# Designing a nanobody against a bacterial antibiotic biosynthesis monooxygenase

Target, antibiotic biosynthesis monooxygenase: MTGAAPARFYLSGRLLCASSDEAEIVARHLTEHICLSRAESGCLSFEVTQEGDPLVWRVEECFTDRAAFELHQTRARASDWGRATSAIARVYESWEAQAEDPGAEISG

Starting nanobody, numbered sequentially along the chain: QVQLQESGGGLVQAGGSLRLSCAASAADTTFKDMGWYRQAPGKERAAAAAALSGGRTYAADSVKGRFTISRDNAKNTVYLQMNSLKPEDTAVYYCAAEGPDSWYFSYWGQGTQVTVSS

The predicted pose of the binder on its target:
Amino acid sequence: MTGAAPARFYLSGRLLCASSDEAEIVARHLTEHICLSRAESGCLSFEVTQEGDPLVWRVEECFTDRAAFELHQTRARASDWGRATSAIARVYESWEAQAEDPGAEISG
Amino acid sequence: QVQLQESGGGLVQAGGSLRLSCAASAADTTFKDMGWYRQAPGKERAAAAAALSGGRTYAADSVKGRFTISRDNAKNTVYLQMNSLKPEDTAVYYCAAEGPDSWYFSYWGQGTQVTVSS
């Protein structure tokens, strides 16, 4: 039997507003976006936190697998959040990893 | 098929400069944002700089004022000018690009090593 769970899919980065108007758009829609995202069966964690710079939000997401993440992306892009924030710059990366990596062996 | 090819890495003394280039080859893909990530020994990969829509740029706090990103859209090429290099800038630098239908950098190069000696 293959004993390992499927690799989890992670996304991390920053949502970078160009102006206070864009930051207001994020603030107006963020609570619902988080709520809907966390309600997705494949969403393991979903954190969006405003940084010290009020125009910048740190984004950290984790999904059960790549397919779950892609379903999330499809829903989010088509949602009120996606429509309202589509022009806001995103500097995100993603990766896959097993859930409980040994602490000292993170090498690539 | 999309391929990103980095060049310009190497060994340089602290205080020196390097210019990285990344050419994207894709028959008909228009990339939105392009940028550079780096992974230092023992660290997680992190964004160093990005060329964003509308001519905006992003640079991580650790490299602001020292690294300048630029882009030639006609050549699908992004450049990173790295000045005043420090030993802590030693890392593998990866070119990354965001496709038209995504909100994250999904295309990646193989990486180029930058080593800054003291």
């Amino acid at each position: 039997m293959t004993g390992a769970a499927p690799a989890r899919f992670y996304l991390s980065g920053r949502l970078l507003c160009a102006s206070s108007d864009e930051a207001e758009i994020v603030a107006r829609h963020l609570t619902e976006h988080i709520c809907l995202s966390r309600a997705e069966s494949g969403c393991l964690s979903f954190e969006v936190t405003q940084e010290g710079d009020p125009l910048v939000w740190r984004v950290e997401e984790c999904f059960t697998d790549r397919a779950a993440f892609e379903l999330h992306q499809t829903r989010a892009r088509a949602s009120d959040w996606g429509r309202a924030t589509s022009a806001i710059a995103r500097v995100y990366e993603s990766w896959e990893a097993q859930a409980e990596d040994p602490g000292a062996e993170i090498s690539g | 098929q999309v391929q990103l090819q980095e060049s310009g890495g190497g060994l340089v003394q602290a205080g020196g400069s390097l210019r990285l280039s990344c050419a994207a080859s894709a028959a008909d893909t228009t990339f939105k944002d392009m940028g550079w990530y780096r992974q230092a020994p023992g660290k997680e990969r992190a964004a160093a700089a990005a060329a964003l829509s509308g001519g905006r740029t992003y640079a991580a706090d650790s490299v602001k004022g020292r690294f300048t990103i630029s882009r030639d859209n006609a050549k699908n090429t992004v450049y990173l000018q790295m000045n005043s290099l420090k030993p802590e800038d030693t890392a593998v630098y990866y070119c990354a690009a965001e496709g038209p239908d995504s909100w994250y950098f999904s295309y990646w190069g193989q990486g180029t090593q930058v080593t800054v000696s003291s």

Every structure and every effect on binding described here comes from computation rather than experiment.

## Round 1: R56I and Y58E

In the binder's CDR2 loop, R56 hydrogen-bonds to the backbone of target L16 and touches A18, while binder Y58 hydrogen-bonds to target R14 and rests against L16 and V91. With isoleucine and glutamate in their places, the modelled interaction gets much weaker. No reliable pose emerges, so neither change can be singled out. The starting design remains the baseline.

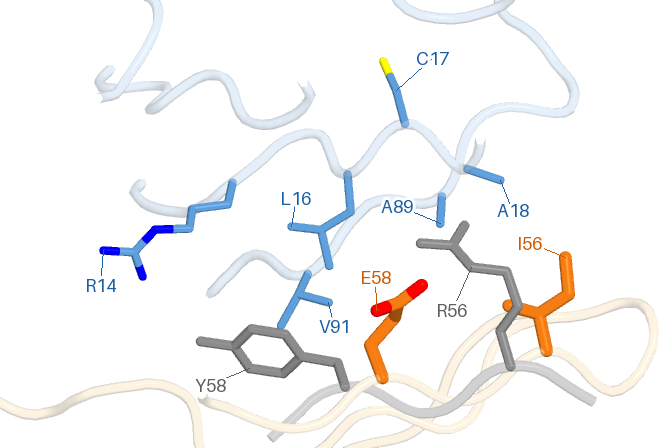
R56I and Y58E, with old side chains in gray, new ones in orange and target residues, including R14, L16 and A18, in blue. The close-ups each come from a single predicted structure, whose polar contacts are dashed; only those that persist from model to model count as bonds in the text.

## Round 2: R56Y and Y58P

The same two binder residues, hydrogen-bonded to target L16 and R14, now become tyrosine and proline. The modelled interaction is again far weaker, with no dependable pose. Losing the original side chains may be enough, though proline could also distort the binder's backbone.

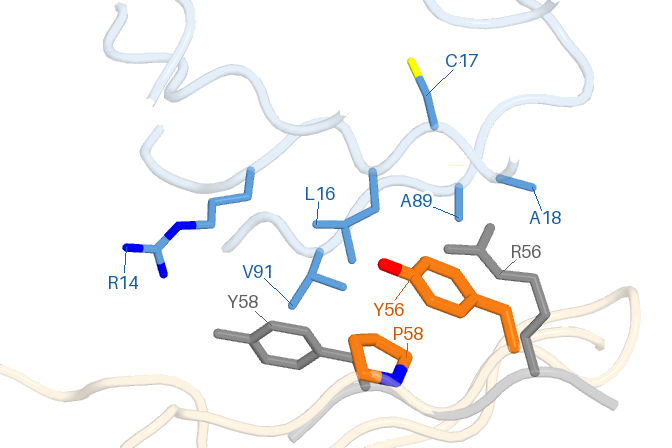
R56Y and Y58P beside target R14, L16, A18 and V91.

## Round 3: L52I and E98Q

Binder L52 lies against target A89, and E98 in the binder's CDR3 loop only grazes target R90. Changing them to isoleucine and glutamine strengthens the modelled interaction, and both enter the baseline. I52 keeps the A89 contact, while Q98 hydrogen-bonds to the R90 backbone. An amide can donate a hydrogen bond where a carboxylate cannot, which may help, but this round does not separate the changes.

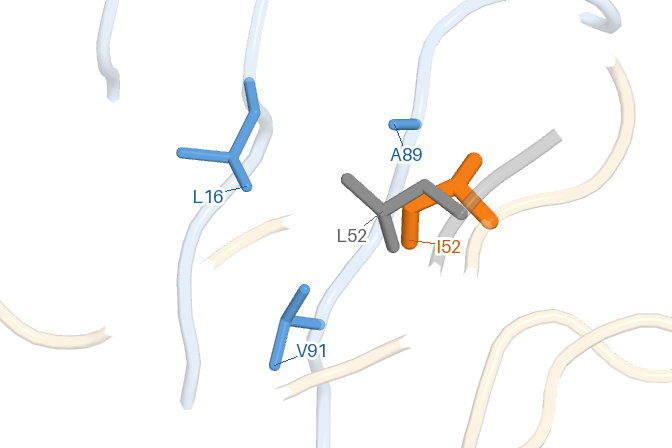
L52I beside target L16, A89 and V91.

## Round 4: I52V and R56S

Binder I52, on target A89, and binder R56, on target L16 and A18, both shrink. A much weaker modelled interaction follows. The binder cannot be placed with confidence, so lost reach is only a possible explanation.

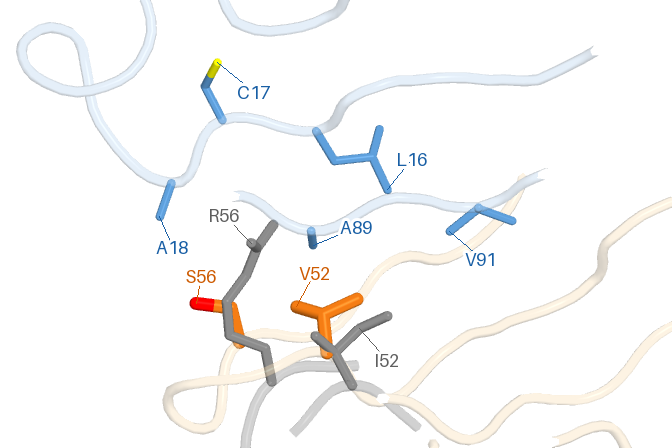
I52V and R56S near target L16, A18 and A89.

## Round 5: D101H

Binder D101, in CDR3, meets target R77 through a salt bridge and a hydrogen bond from its own backbone. With histidine here, the modelled interaction gets stronger, and H101 is carried forward.

The backbone bond survives, the salt bridge goes, and contacts shift elsewhere. Binder framework residues Y37 and E44 gain contacts with target Y92 and W95 respectively, and the backbone of binder A47 bonds to target E93. Binder R45 loses its salt bridge to E93, binder Y104 leaves target S94, and binder F105 loses its backbone bond to Y92. The gain may reflect this resettling, since histidine itself adds no contact.

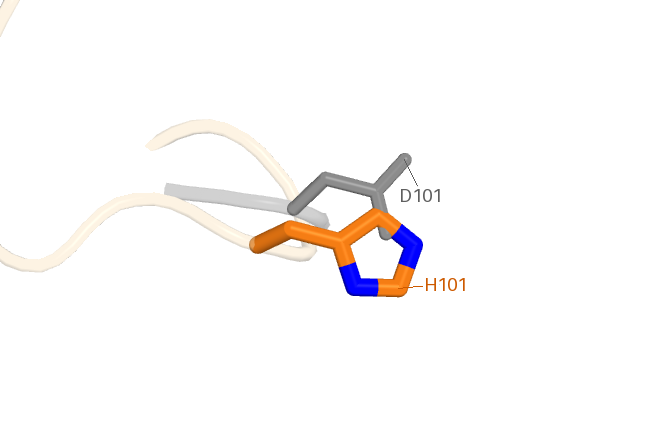
D101H, with the earlier binder laid onto the new pose and no target residue near enough to draw.

## Round 6: Y58V

Binder Y58 hydrogen-bonds to target R14 and lies against R14, L16 and V91. Valine makes the modelled interaction much weaker. It reaches only L16; elsewhere, binder H101 loses its bond to target R77 and binder W103 picks up target W81. Valine is probably too short to span the patch that tyrosine covers.

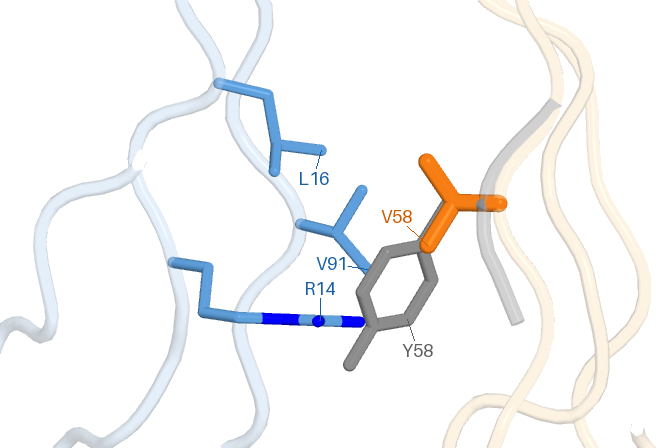
Y58V with target R14, L16 and V91.

## Round 7: R56N

In the baseline, binder R56 bonds to the backbones of both target L16 and C17 and touches A18. The modelled interaction weakens sharply with asparagine, which merely brushes A18. Binder Y104 gains a bond to target Q73, but binder Y37 and Y58 lose packing against target E93 and R14 respectively. Polarity without arginine's length appears insufficient.

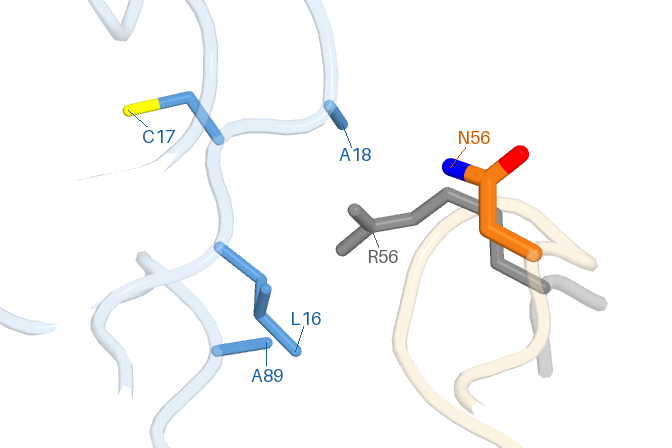
R56N near target L16, C17 and A18.

## Round 8: I52V and S102G

Binder I52 now touches target L16 and A89, whereas binder S102 only skims target R77. Valine and glycine together leave the modelled interaction far weaker. V52 keeps A89 but loses L16, and G102 still hardly meets R77. Reduced packing, a more flexible CDR3 or both could be responsible.

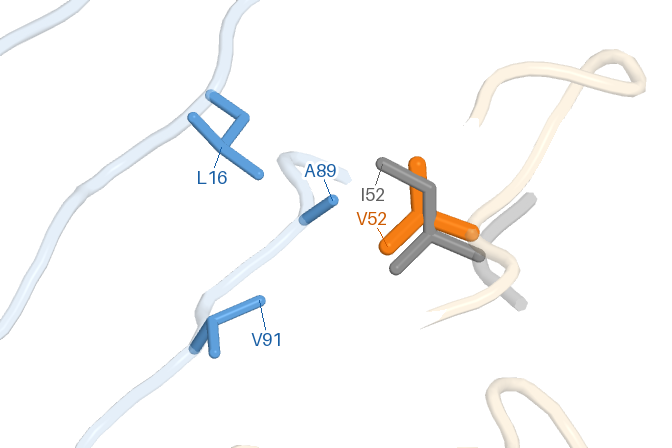
I52V with target L16, A89 and V91.

## Round 9: R56G

Glycine removes the binder side chain that bonds to target L16 and C17 and rests on A18. The modelled interaction gets much weaker. G56 makes no consistent contact, and binder A47 loses its backbone bond to target E93. This supports the idea that arginine anchors CDR2 to the target's backbone.

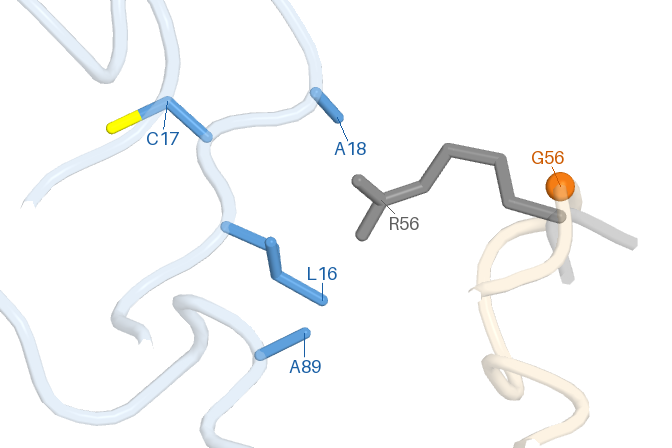
R56G beside target L16, C17 and A18.

## Round 10: I52M and R56F

Methionine replaces binder I52, which touches target L16 and A89, and phenylalanine replaces binder R56, which bonds to target L16 and C17. The result is a far weaker modelled interaction. M52 retains only A89, and binder Y58 stops packing against target R14. F56 touches L16, A18 and A89 but forms no hydrogen bonds. Nonpolar bulk seems a poor substitute for them, though M52 may share the cost.

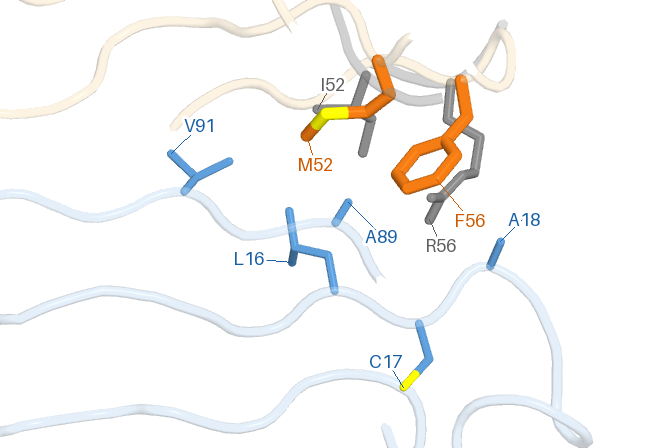
I52M and R56F with target L16, C17, A18 and A89.

## Round 11: W103Q and Y104H

In CDR3, binder W103 sits against target A76, R77, G82 and R90, and binder Y104 against target L11, F69, Q73 and Y92. When they become glutamine and histidine, the modelled interaction weakens greatly and no trustworthy pose remains. Smaller, more polar side chains probably fill these sites poorly, although their separate effects are unknown.

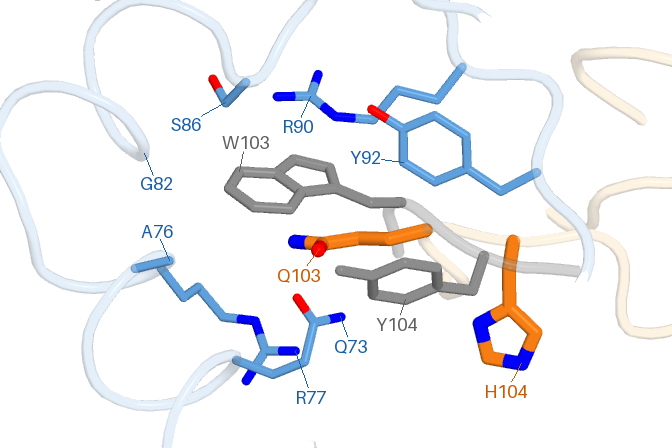
W103Q and Y104H among target Q73, R77, G82, R90 and Y92.

## Round 12: Y104F

This change removes the hydroxyl from binder Y104, which lies among target L11, F69, Q73 and Y92. The modelled interaction grows stronger, and F104 joins the baseline. All four contacts persist, while neighbouring binder W103 leaves target A76 and gains a hydrogen bond to the backbone of target S86. The largely nonpolar pocket may prefer a side chain with no polar group to bury, and the new bond may also contribute.

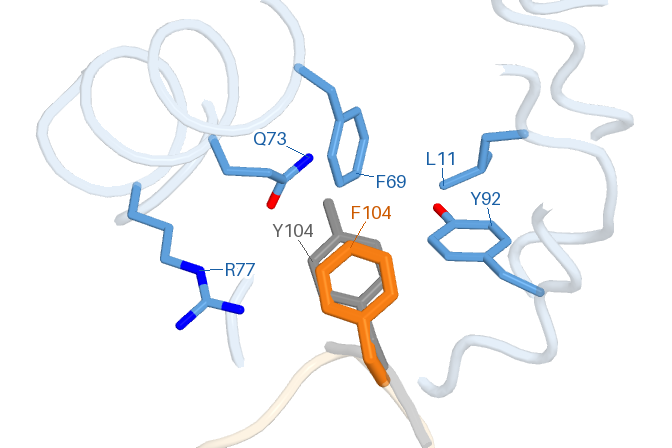
Y104F among target L11, F69, Q73 and Y92.

## Round 13: I52L and R56D

Binder I52, touching target L16 and A89, returns to leucine, and binder R56, bonded to target L16 and C17, becomes aspartate. The modelled interaction is much weaker. L52 keeps only A89, D56 scarcely reaches target A18, and binder Q98 and W103 lose their bonds to target R90 and S86 respectively. Aspartate is short and cannot donate arginine's hydrogen bonds, a plausible cause that this pair does not isolate.

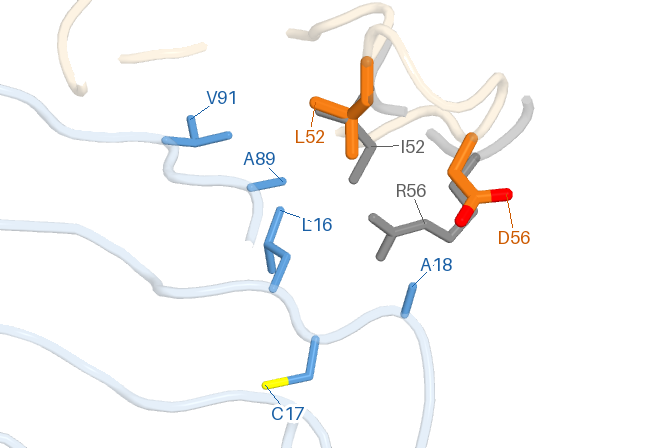
I52L and R56D near target L16, C17, A18 and A89.

## Round 14: Y58P

Proline, this time alone, replaces binder Y58 on target R14, L16 and V91. The modelled interaction becomes far weaker, and the pose is uncertain. Losing the ring and hydroxyl, perhaps with added backbone strain, is the likely reason.

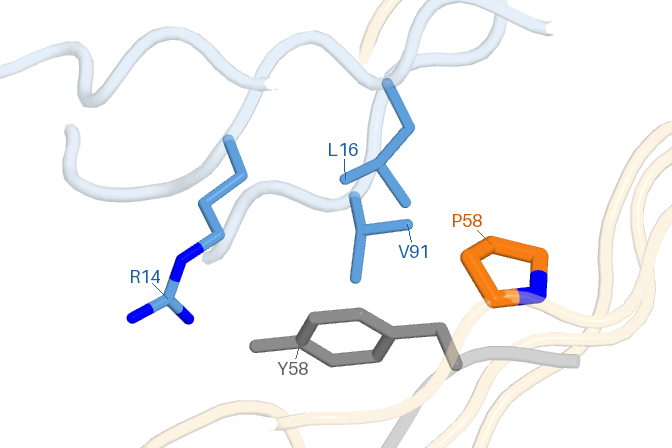
Y58P beside target R14, L16 and V91.

## Round 15: Y58L

Leucine takes the place of binder Y58 on the same three target residues. The modelled interaction gets weaker, though the drop is smaller than with valine or proline. L58 holds target L16 and V91 but loses both the packing and the hydrogen bond with R14. Nonpolar contact apparently does only part of tyrosine's job.

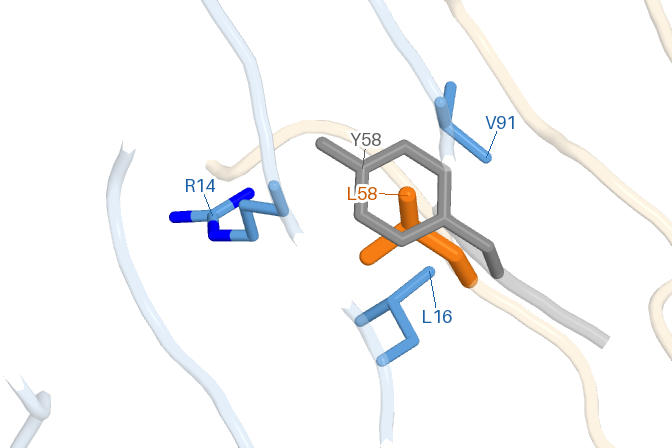
Y58L with target R14, L16 and V91.

## Round 16: F104M

Binder F104, surrounded by target L11, F69, Q73 and Y92, becomes methionine. The modelled interaction is about unchanged, and the baseline keeps F104. M104 touches all but Q73, while binder W103 trades target S86 for A76. The pocket seems to need nonpolar bulk more than a ring, and the S86 bond looks dispensable.

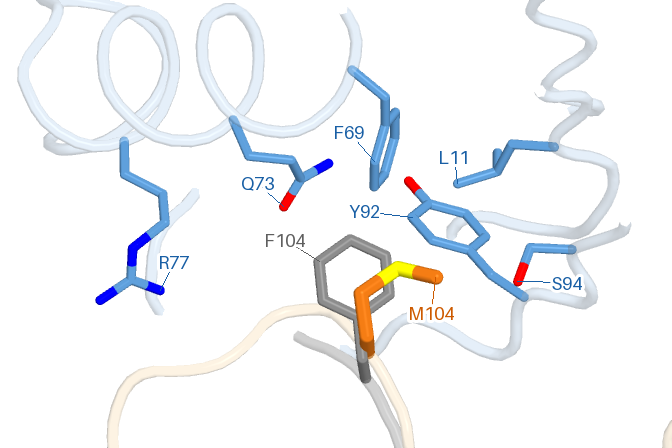
F104M among target L11, F69, Q73 and Y92.

## Round 17: I52L

Binder I52, on target L16 and A89, reverts to leucine with no accompanying change. The modelled interaction holds roughly steady, so I52 stays. Leucine keeps both contacts; binder R56 loses its bond to target C17, and binder W103 regains target A76. The two isomers appear interchangeable, which points to E98Q for the gain in round 3 and R56D for the loss in round 13.

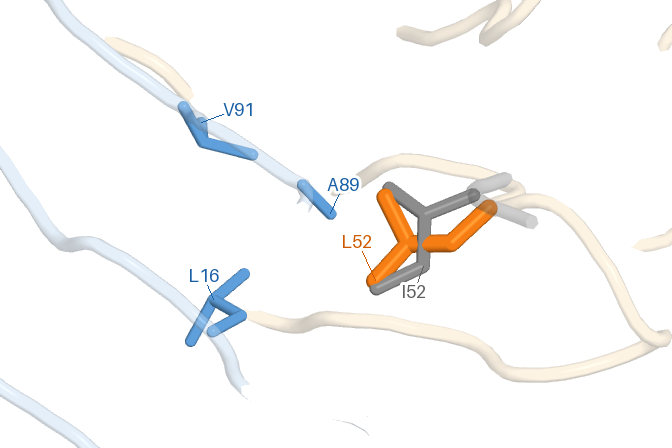
I52L beside target L16, A89 and V91.

## The final design: L52I, E98Q, D101H and Y104F

The best design is the baseline set in round 12, whose modelled interaction is much stronger than the starting design's and whose interface is confidently predicted.

Final sequence: QVQLQESGGGLVQAGGSLRLSCAASAADTTFKDMGWYRQAPGKERAAAAAAISGGRTYAADSVKGRFTISRDNAKNTVYLQMNSLKPEDTAVYYCAAQGPHSWFFSYWGQGTQVTVSS

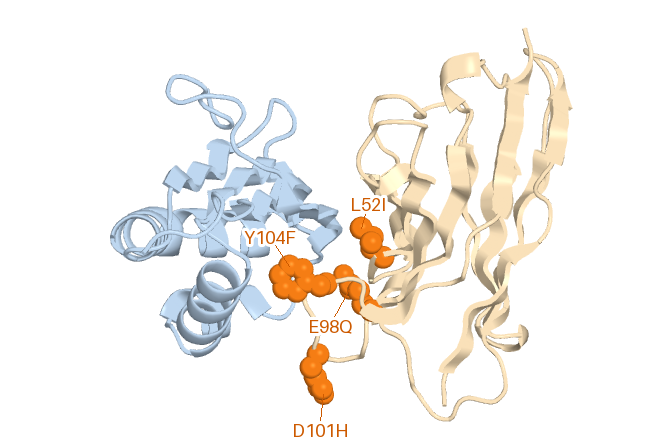
The whole final complex, with the target pale blue, the binder pale orange and side chains that differ from the start as orange spheres.

## What this target wants from a binder

In the binder's CDR2, the predictions favor arginine at 56, a long hydrogen-bond donor for the backbone of target L16 and C17, and tyrosine at 58, which bonds to target R14 while covering L16 and V91. Binder position 52 accepts isoleucine or leucine.

In CDR3, they favor phenylalanine or methionine at 104 for the pocket formed by target L11, F69 and Y92, histidine over aspartate at binder 101, and probably glutamine at binder 98 for the backbone of target R90. Binder W103 makes broad contact but is never changed alone. Binder Y37, E44, A47, D61 and F105 complete the predicted interface, with D61 forming a salt bridge to target R14; their alternatives are untested.

The predictions disfavor shortening binder R56 or removing its donor groups, replacing Y58 with an aliphatic residue or proline, and making positions 103 and 104 smaller and more polar together.